Student: What is the target, and what does the starting design look like against it?

Tutor: The target is a glutathione peroxidase from Bilateria: MAAAEGIGNADYKLATSIYDFTVTDIDGNQVSLEKYRNHVCIIVNVASKCGYTHVNYTQLVDLQERFESKGLKILAFPCNQFMSQEPGTSEEIKCFISGYKGDGKFDVFSKVNVNGEDAHPLWKYLKEKQGGLLIDAIKWNFTKFVINKQGQPVERCAANVNPFDMEKSIVKCLNE

The starting design is a 68-residue minibinder: VKFPEGMTKEEKIRLVLETEMMSALKKFQEELMKDSSMSDSEKEKAYMKQFDKLPKLAYILYQILIRL

Folding the sequences together gives this model.
Amino acid sequence: MAAAEGIGNADYKLATSIYDFTVTDIDGNQVSLEKYRNHVCIIVNVASKCGYTHVNYTQLVDLQERFESKGLKILAFPCNQFMSQEPGTSEEIKCFISGYKGDGKFDVFSKVNVNGEDAHPLWKYLKEKQGGLLIDAIKWNFTKFVINKQGQPVERCAANVNPFDMEKSIVKCLNE
Amino acid sequence: VKFPEGMTKEEKIRLVLETEMMSALKKFQEELMKDSSMSDSEKEKAYMKQFDKLPKLAYILYQILIRL
Repeated sequence: MAAAEGIGNADYKLATSIYDFTVTDIDGNQVSLEKYRNHVCIIVNVASKCGYTHVNYTQLVDLQERFESKGLKILAFPCNQFMSQEPGTSEEIKCFISGYKGDGKFDVFSKVNVNGEDAHPLWKYLKEKQGGLLIDAIKWNFTKFVINKQGQPVERCAANVNPFDMEKSIVKCLNE
Repeated sequence: VKFPEGMTKEEKIRLVLETEMMSALKKFQEELMKDSSMSDSEKEKAYMKQFDKLPKLAYILYQILIRL
């Protein structure tokens, strides 16, 4: 079980980096996060019907366009847990992202839960490593984690922190 | 606060309401952190009550405003 699915819910505390996890991409394929080794990653929970959608998708596309050649990867995880703002199918989500010219810019995964017992183990790991103030739960759509080239979560940004405001941290990680 | 180009009416209303919701939650969290009469557990519980309530209020206001 653990080897086929990566680290499970009971074992996420044993993980040493994001590379210990396997996720399902938006097309249904199992993906080991080891493929992102030596890349700086932004891991973000996304939604199509959120007030922060426009600014986040627009600015994340811009960042990826500028930093893709430097090793930036954007890992977008659709999540319907915040006022059901991501109700669509995988195909509808892909279509929506392409409207922001995000196709080929984001690595998009299958819809996940980020809070609760059914949260994906990767998201339990992220919350443990980069907790929130007072509570660790993900607080809204477009919570962003910066992951350095060694797979370590080094920063957590709330929904209202724009991607451009993260640029200094991203560049620091890219240059390390 | 100004809107990025290309936003629909619905997107603008959501952004305003959700930004005010996030600001209110942050301000409430700051007040809880200063309250020495509450235990950490009491603070967490109080915060979670607001965290459950404010998004629902924002959605109700969204439904009203979109129809104006």

Every structure and outcome here is computed by structure prediction, and none is measured in an assay.

The binder's opening loop lies against target H54. Its helix 1 crosses target K49 to Y52 and W140, then reaches L133 and L134. Its helix 2 meets target I135, K139 and M83.

Student: The first step is E18D+M48W. In helix 1, binder E18 hydrogen bonds to target Q85, W140 and the G51 backbone. In helix 2, M48 rests on target I135. What happens?

Tutor: The pair is predicted to be very harmful. D18 keeps the G51 bond but loses those to Q85 and W140, probably because aspartate is too short. W48 touches I135 and A137. The lost bonds are a plausible cause, though the edits can't be separated.

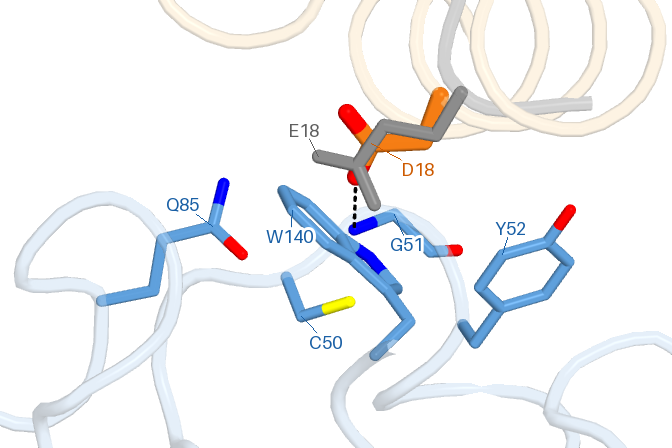
E18D is shown near target G51, Q85 and W140, with the old side chain gray, the new one orange and target residues blue. These views use one predicted model apiece and draw its polar contacts as dashes; the text counts only contacts that most of the models share.

Student: Back on the starting design, what about P4E+F51Y? Binder P4, in the loop, touches target H54, and F51, in helix 2, lies against target K139.

Tutor: Predicted affinity is higher, and this becomes the running best. E4 touches V55 and hydrogen bonds to Q59. Y51 keeps the K139 contact and bonds to N115 and the I138 backbone. Both add polar groups within reach of partners, so either could explain the gain.

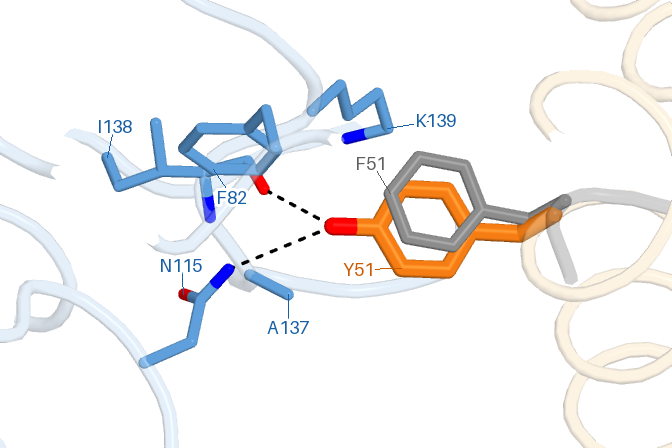
F51Y is shown with target N115, I138 and K139.

Student: Next is T19Y+Y47H. Binder T19, in helix 1, hydrogen bonds to target Y52, while Y47, in helix 2, covers target L134, I135 and K139.

Tutor: This is expected to hurt badly. The binder can't be placed reliably, so there are no new contacts to read. Tyrosine may crowd the threonine's site, or histidine may cover the greasy patch poorly.

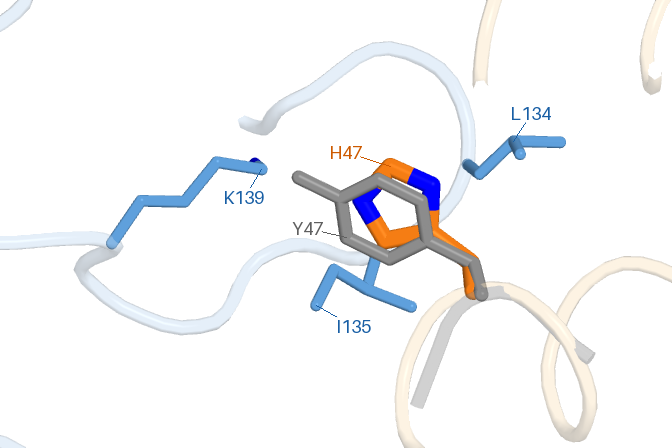
Y47H is shown near target L134, I135 and K139, with the variant laid onto the earlier pose.

Student: And E4K+L32I? Binder E4 meets target V55 and Q59, and L32, in helix 1, touches target L134.

Tutor: Predicted affinity is far lower, again without a trustworthy placement. One edit reverses a charge and the other puts a beta-branched residue in a helix, but no contacts tell us which matters.

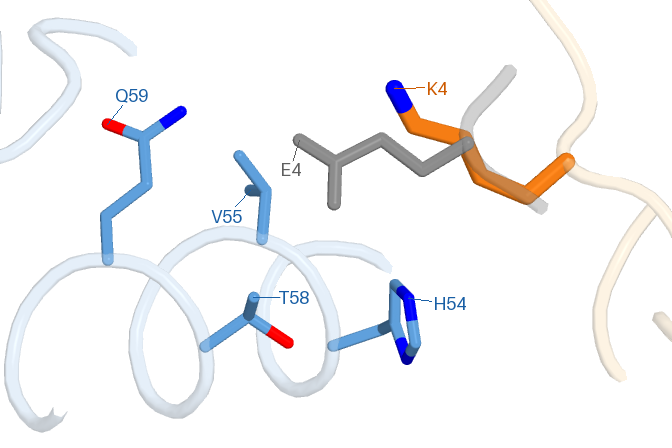
E4K is shown with target H54, V55 and Q59.

Student: What of E11Q+E18Y? In the running best, E11 of helix 1 only grazes target G51, H54 and Y100, and E18 bonds to G51, Q85 and W140.

Tutor: They are predicted to be very damaging. The binder docks differently, with Y18 bonded to target D136 and Q11 lacking a steady partner. A bulky ring probably can't reproduce the glutamate's bonds.

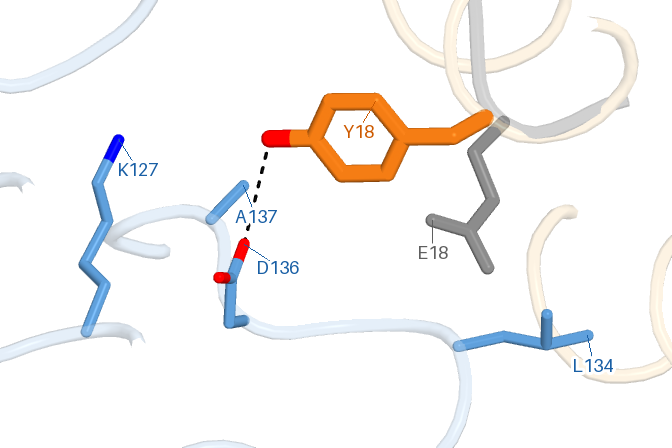
E18Y is shown near target K127, L134 and D136, with the old binder laid onto the new pose.

Student: E4S+M7T changes the loop, where binder E4 reaches target V55 and Q59, and M7 leans on target H54.

Tutor: That is predicted to be strongly harmful. S4 only brushes H54 and V55, T7 hardly reaches H54, and binder Y51 loses its bond to N115. The shorter side chains seem to loosen the loop's hold.

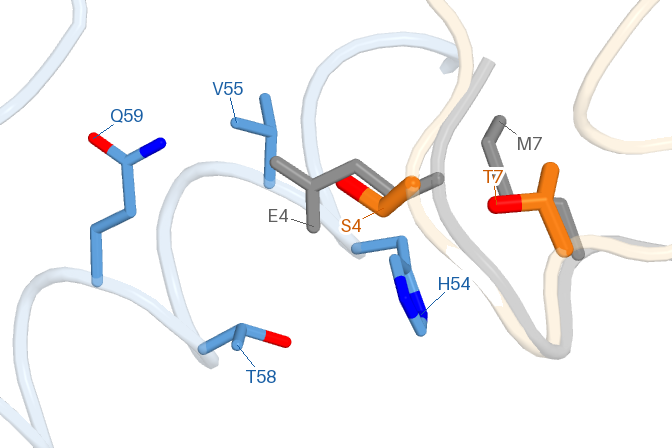
E4S and M7T are shown with target H54, V55 and Q59.

Student: How about E4S+M21F? E4 has those same partners, and binder M21, in helix 1, rests on target W140.

Tutor: Predicted affinity is much lower. The binder shifts, leaving S4 with no lasting contact and F21 on target I135. A rigid ring may not fit beside W140 as methionine does, but E4S could also contribute.

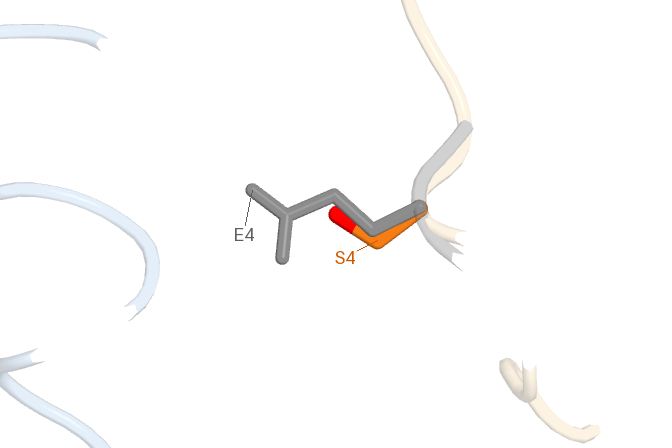
E4S is shown with the old binder laid onto the new pose and no target residue close enough to draw.

Student: Then comes E11V+E18K, replacing the glutamate that grazes target G51, H54 and Y100 and the one bonded to G51, Q85 and W140.

Tutor: The pair is predicted to be tolerated, with about the same result as the running best, which stays. The binder sits differently, though: K18 forms a salt bridge with target D136, and V11 has no steady contact. An alternative arrangement seems to compensate, so this doesn't show that lysine suits the original site.

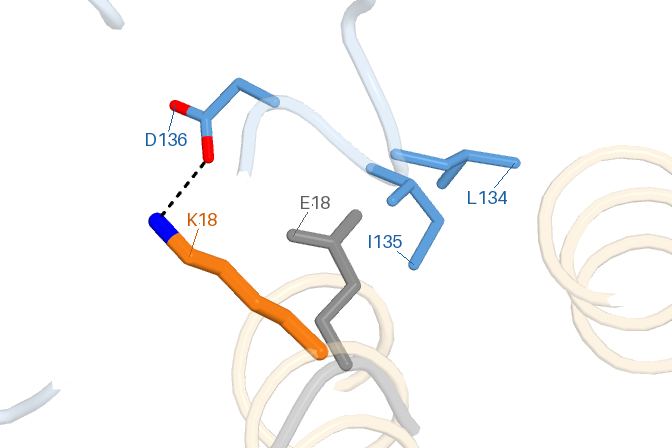
E18K is shown near target L134, I135 and D136, with the old binder laid onto the new pose.

Student: What does M48F+P55V do? In helix 2, binder M48 touches target I135, and P55 touches target M83 and W140.

Tutor: It is expected to help, and both edits join the running best. F48 spans I135 and A137, and Y51 now bonds to the K139 backbone. V55 only skims M83 and W140, while the E4 bond to Q59 and the L32 and Y47 contacts with L134 are lost. The ring may cover the hydrophobic patch better, or removing proline may ease the helix.

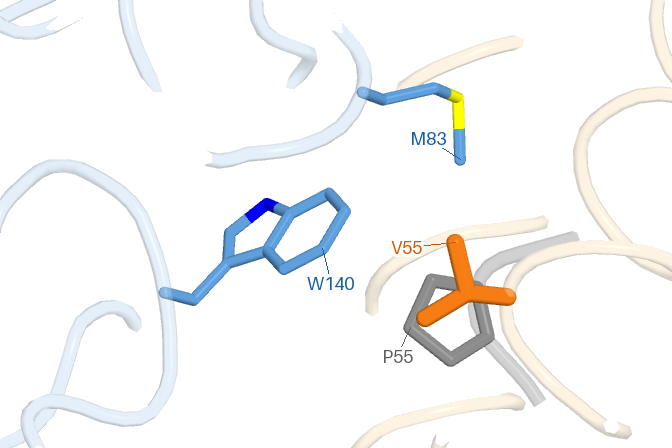
P55V is shown with target M83 and W140.

Student: Now M22L+M33L, both in helix 1. Binder M22 touches target W140, and M33 touches target L133 and L134.

Tutor: These are predicted to be advantageous and are carried forward. L22 contacts Y52 as well as W140, and L33 keeps both leucine partners. Leucine is less flexible than methionine and may settle more readily against these nonpolar surfaces.

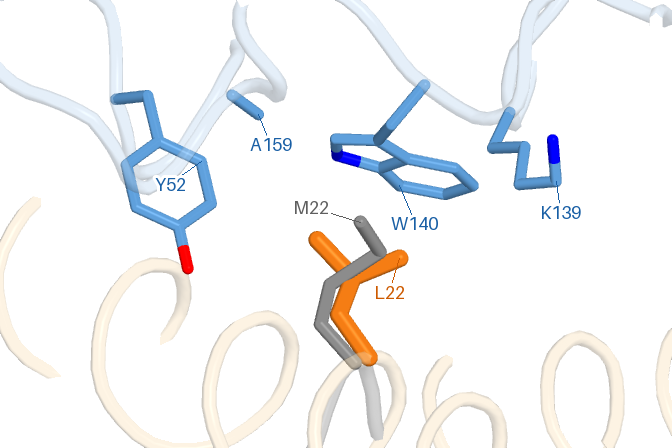
M22L is shown with target Y52, K139, W140 and A159.

Student: What about M21I+Y51W? Binder M21 lies on target W140, and Y51 bonds to the target's K139 backbone.

Tutor: Predicted affinity is far lower. I21 still touches W140, and W51 meets F82, K139 and W140, but the backbone bond is gone and binder Y59 leaves M83. The extra bulk may not make up for the lost bond, and isoleucine's branching could also matter.

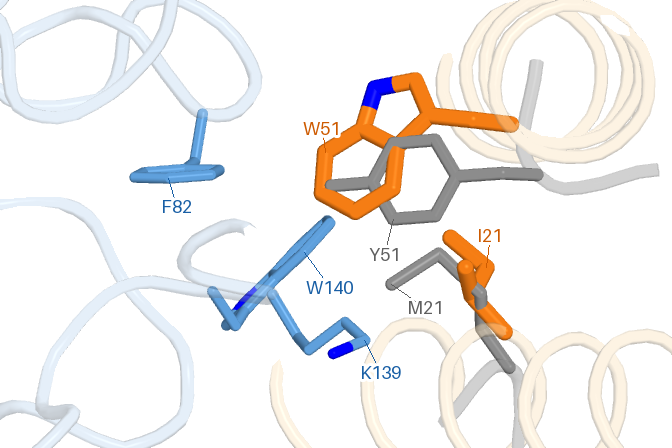
Y51W and M21I are shown with target F82, K139 and W140.

Student: And G6H+Y59L? Binder G6, in the loop, just brushes target H54, while Y59, in helix 2, rests on target M83.

Tutor: The pair is expected to hurt severely. Neither new residue holds a steady contact, E4 leaves H54 and V55, and E5 loses its backbone bond to H54. Glycine may permit a loop shape that histidine disfavors, and leucine may anchor less well at M83.

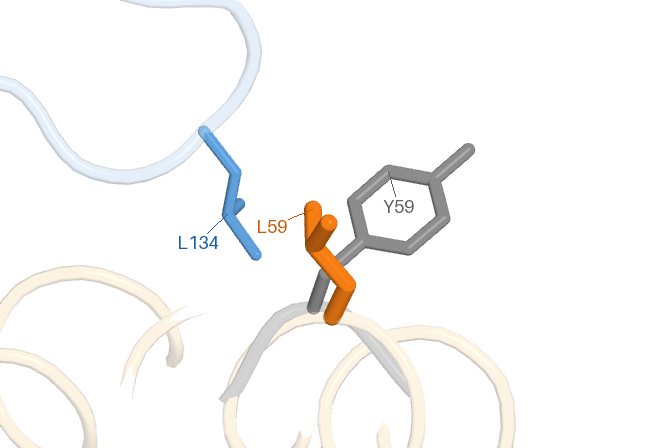
Y59L is shown near target L134, with the old binder laid onto the new pose.

Student: E18Y+L22F changes binder E18, bonded to target G51, Q85 and W140, and L22, against Y52 and W140.

Tutor: This is predicted to be highly damaging. The binder relocates: Y18 bonds to target K127 and the G116 backbone and touches I135 and A137, while F22 meets N115 and G116. Both variants with E18Y abandon the original arrangement, suggesting the ring doesn't fit there.

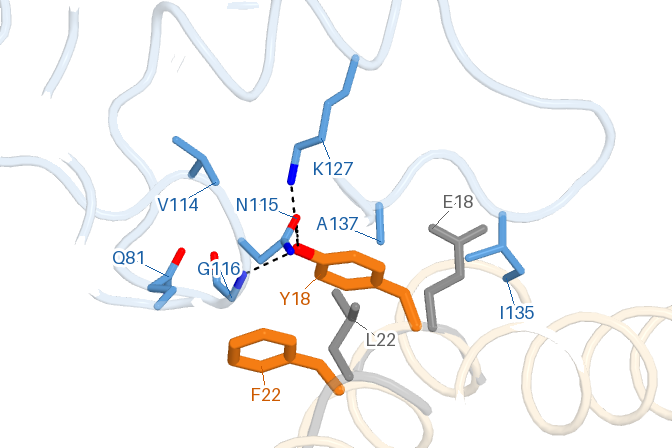
E18Y and L22F are shown near target N115, G116, K127 and I135, with the old binder laid onto the new pose.

Student: What happens with E4A+L33M? Binder E4 now touches target H54 and V55, and L33 touches L133 and L134.

Tutor: They are predicted to be harmless, bringing no real change, so the running best stays. A4 only grazes H54, and M33 only grazes L133. Binder Q29 leaves L134 while D40 gains it. Neither edited position appears essential in this design.

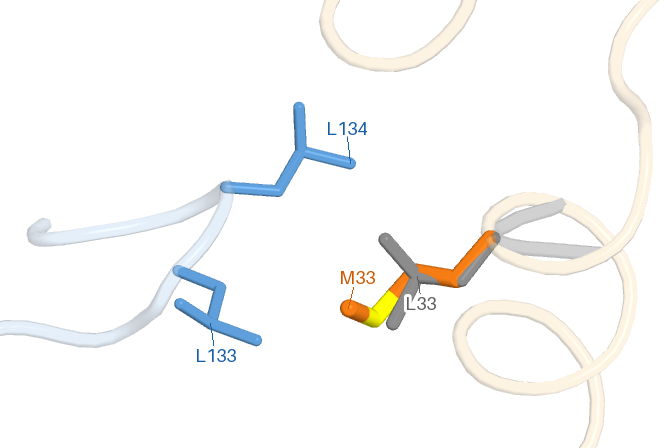
L33M is shown with target L133 and L134.

Student: And M21W+L33M, with binder M21 on target W140 and L33 on L133 and L134?

Tutor: Predicted affinity is much lower. W21 lands on I135 and A137, M33 moves to M83, and binder Q29 and K43 lose L134. Since L33M was tolerated alongside E4A, the large ring at 21 is the likelier cause.

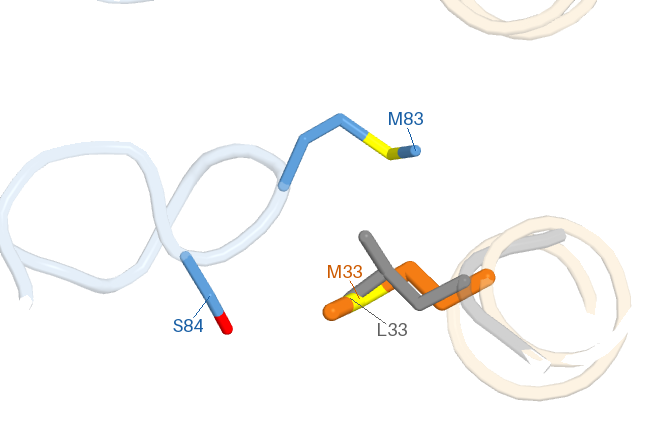
L33M is shown near target M83 and S84, with the old binder laid onto the new pose.

Student: What about F48N+Y51Q? Binder F48 covers target I135 and A137, and Y51 bonds to the K139 backbone.

Tutor: That is predicted to be very harmful. Q51 keeps the bond and V55 gains contact with M83 and W140, but N48 has no steady partner. Lost hydrophobic cover is the likely reason, though the ring at 51 may matter too.

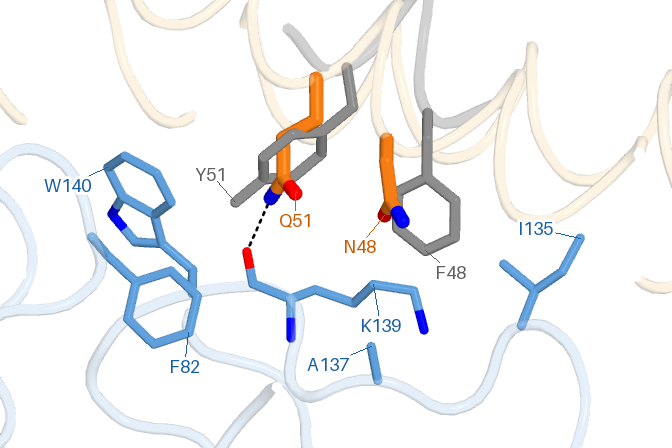
Y51Q and F48N are shown with target I135, A137, K139 and W140.

Student: Which design is best overall?

Tutor: It carries P4E+M22L+M33L+M48F+F51Y+P55V, and is predicted to be far better than the start, with a confidently modelled interface: VKFEEGMTKEEKIRLVLETEMLSALKKFQEELLKDSSMSDSEKEKAYFKQYDKLVKLAYILYQILIRL

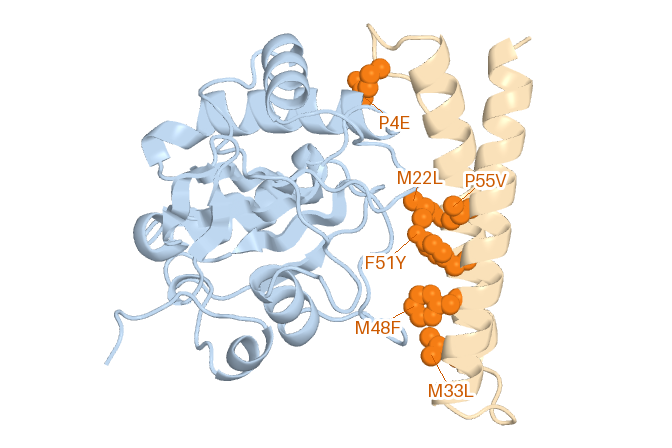
The final complex is shown with the target pale blue, the binder pale orange and side chains differing from the start as orange spheres.

Student: So what does this target want from a binder?

Tutor: The edits came in pairs, so single-position lessons are inferences. In helix 1, the predictions favor glutamate at 18, reaching target G51, Q85 and W140, with methionine at 21 and leucine at 22 against W140. Binder R14, L15 and T19 hold the target stretch from K49 to Y52.

In helix 2, they favor aromatic residues: Y47 and F48 over target I135, Y51 bonding to the K139 backbone, and Y59 on M83. The loop does best with G6 and M7 beside target H54, while positions 4 and 33 allow some variation.

They disfavor rings at 18 and 21, a shorter acid at 18, tryptophan at 51 and a small polar residue at 48.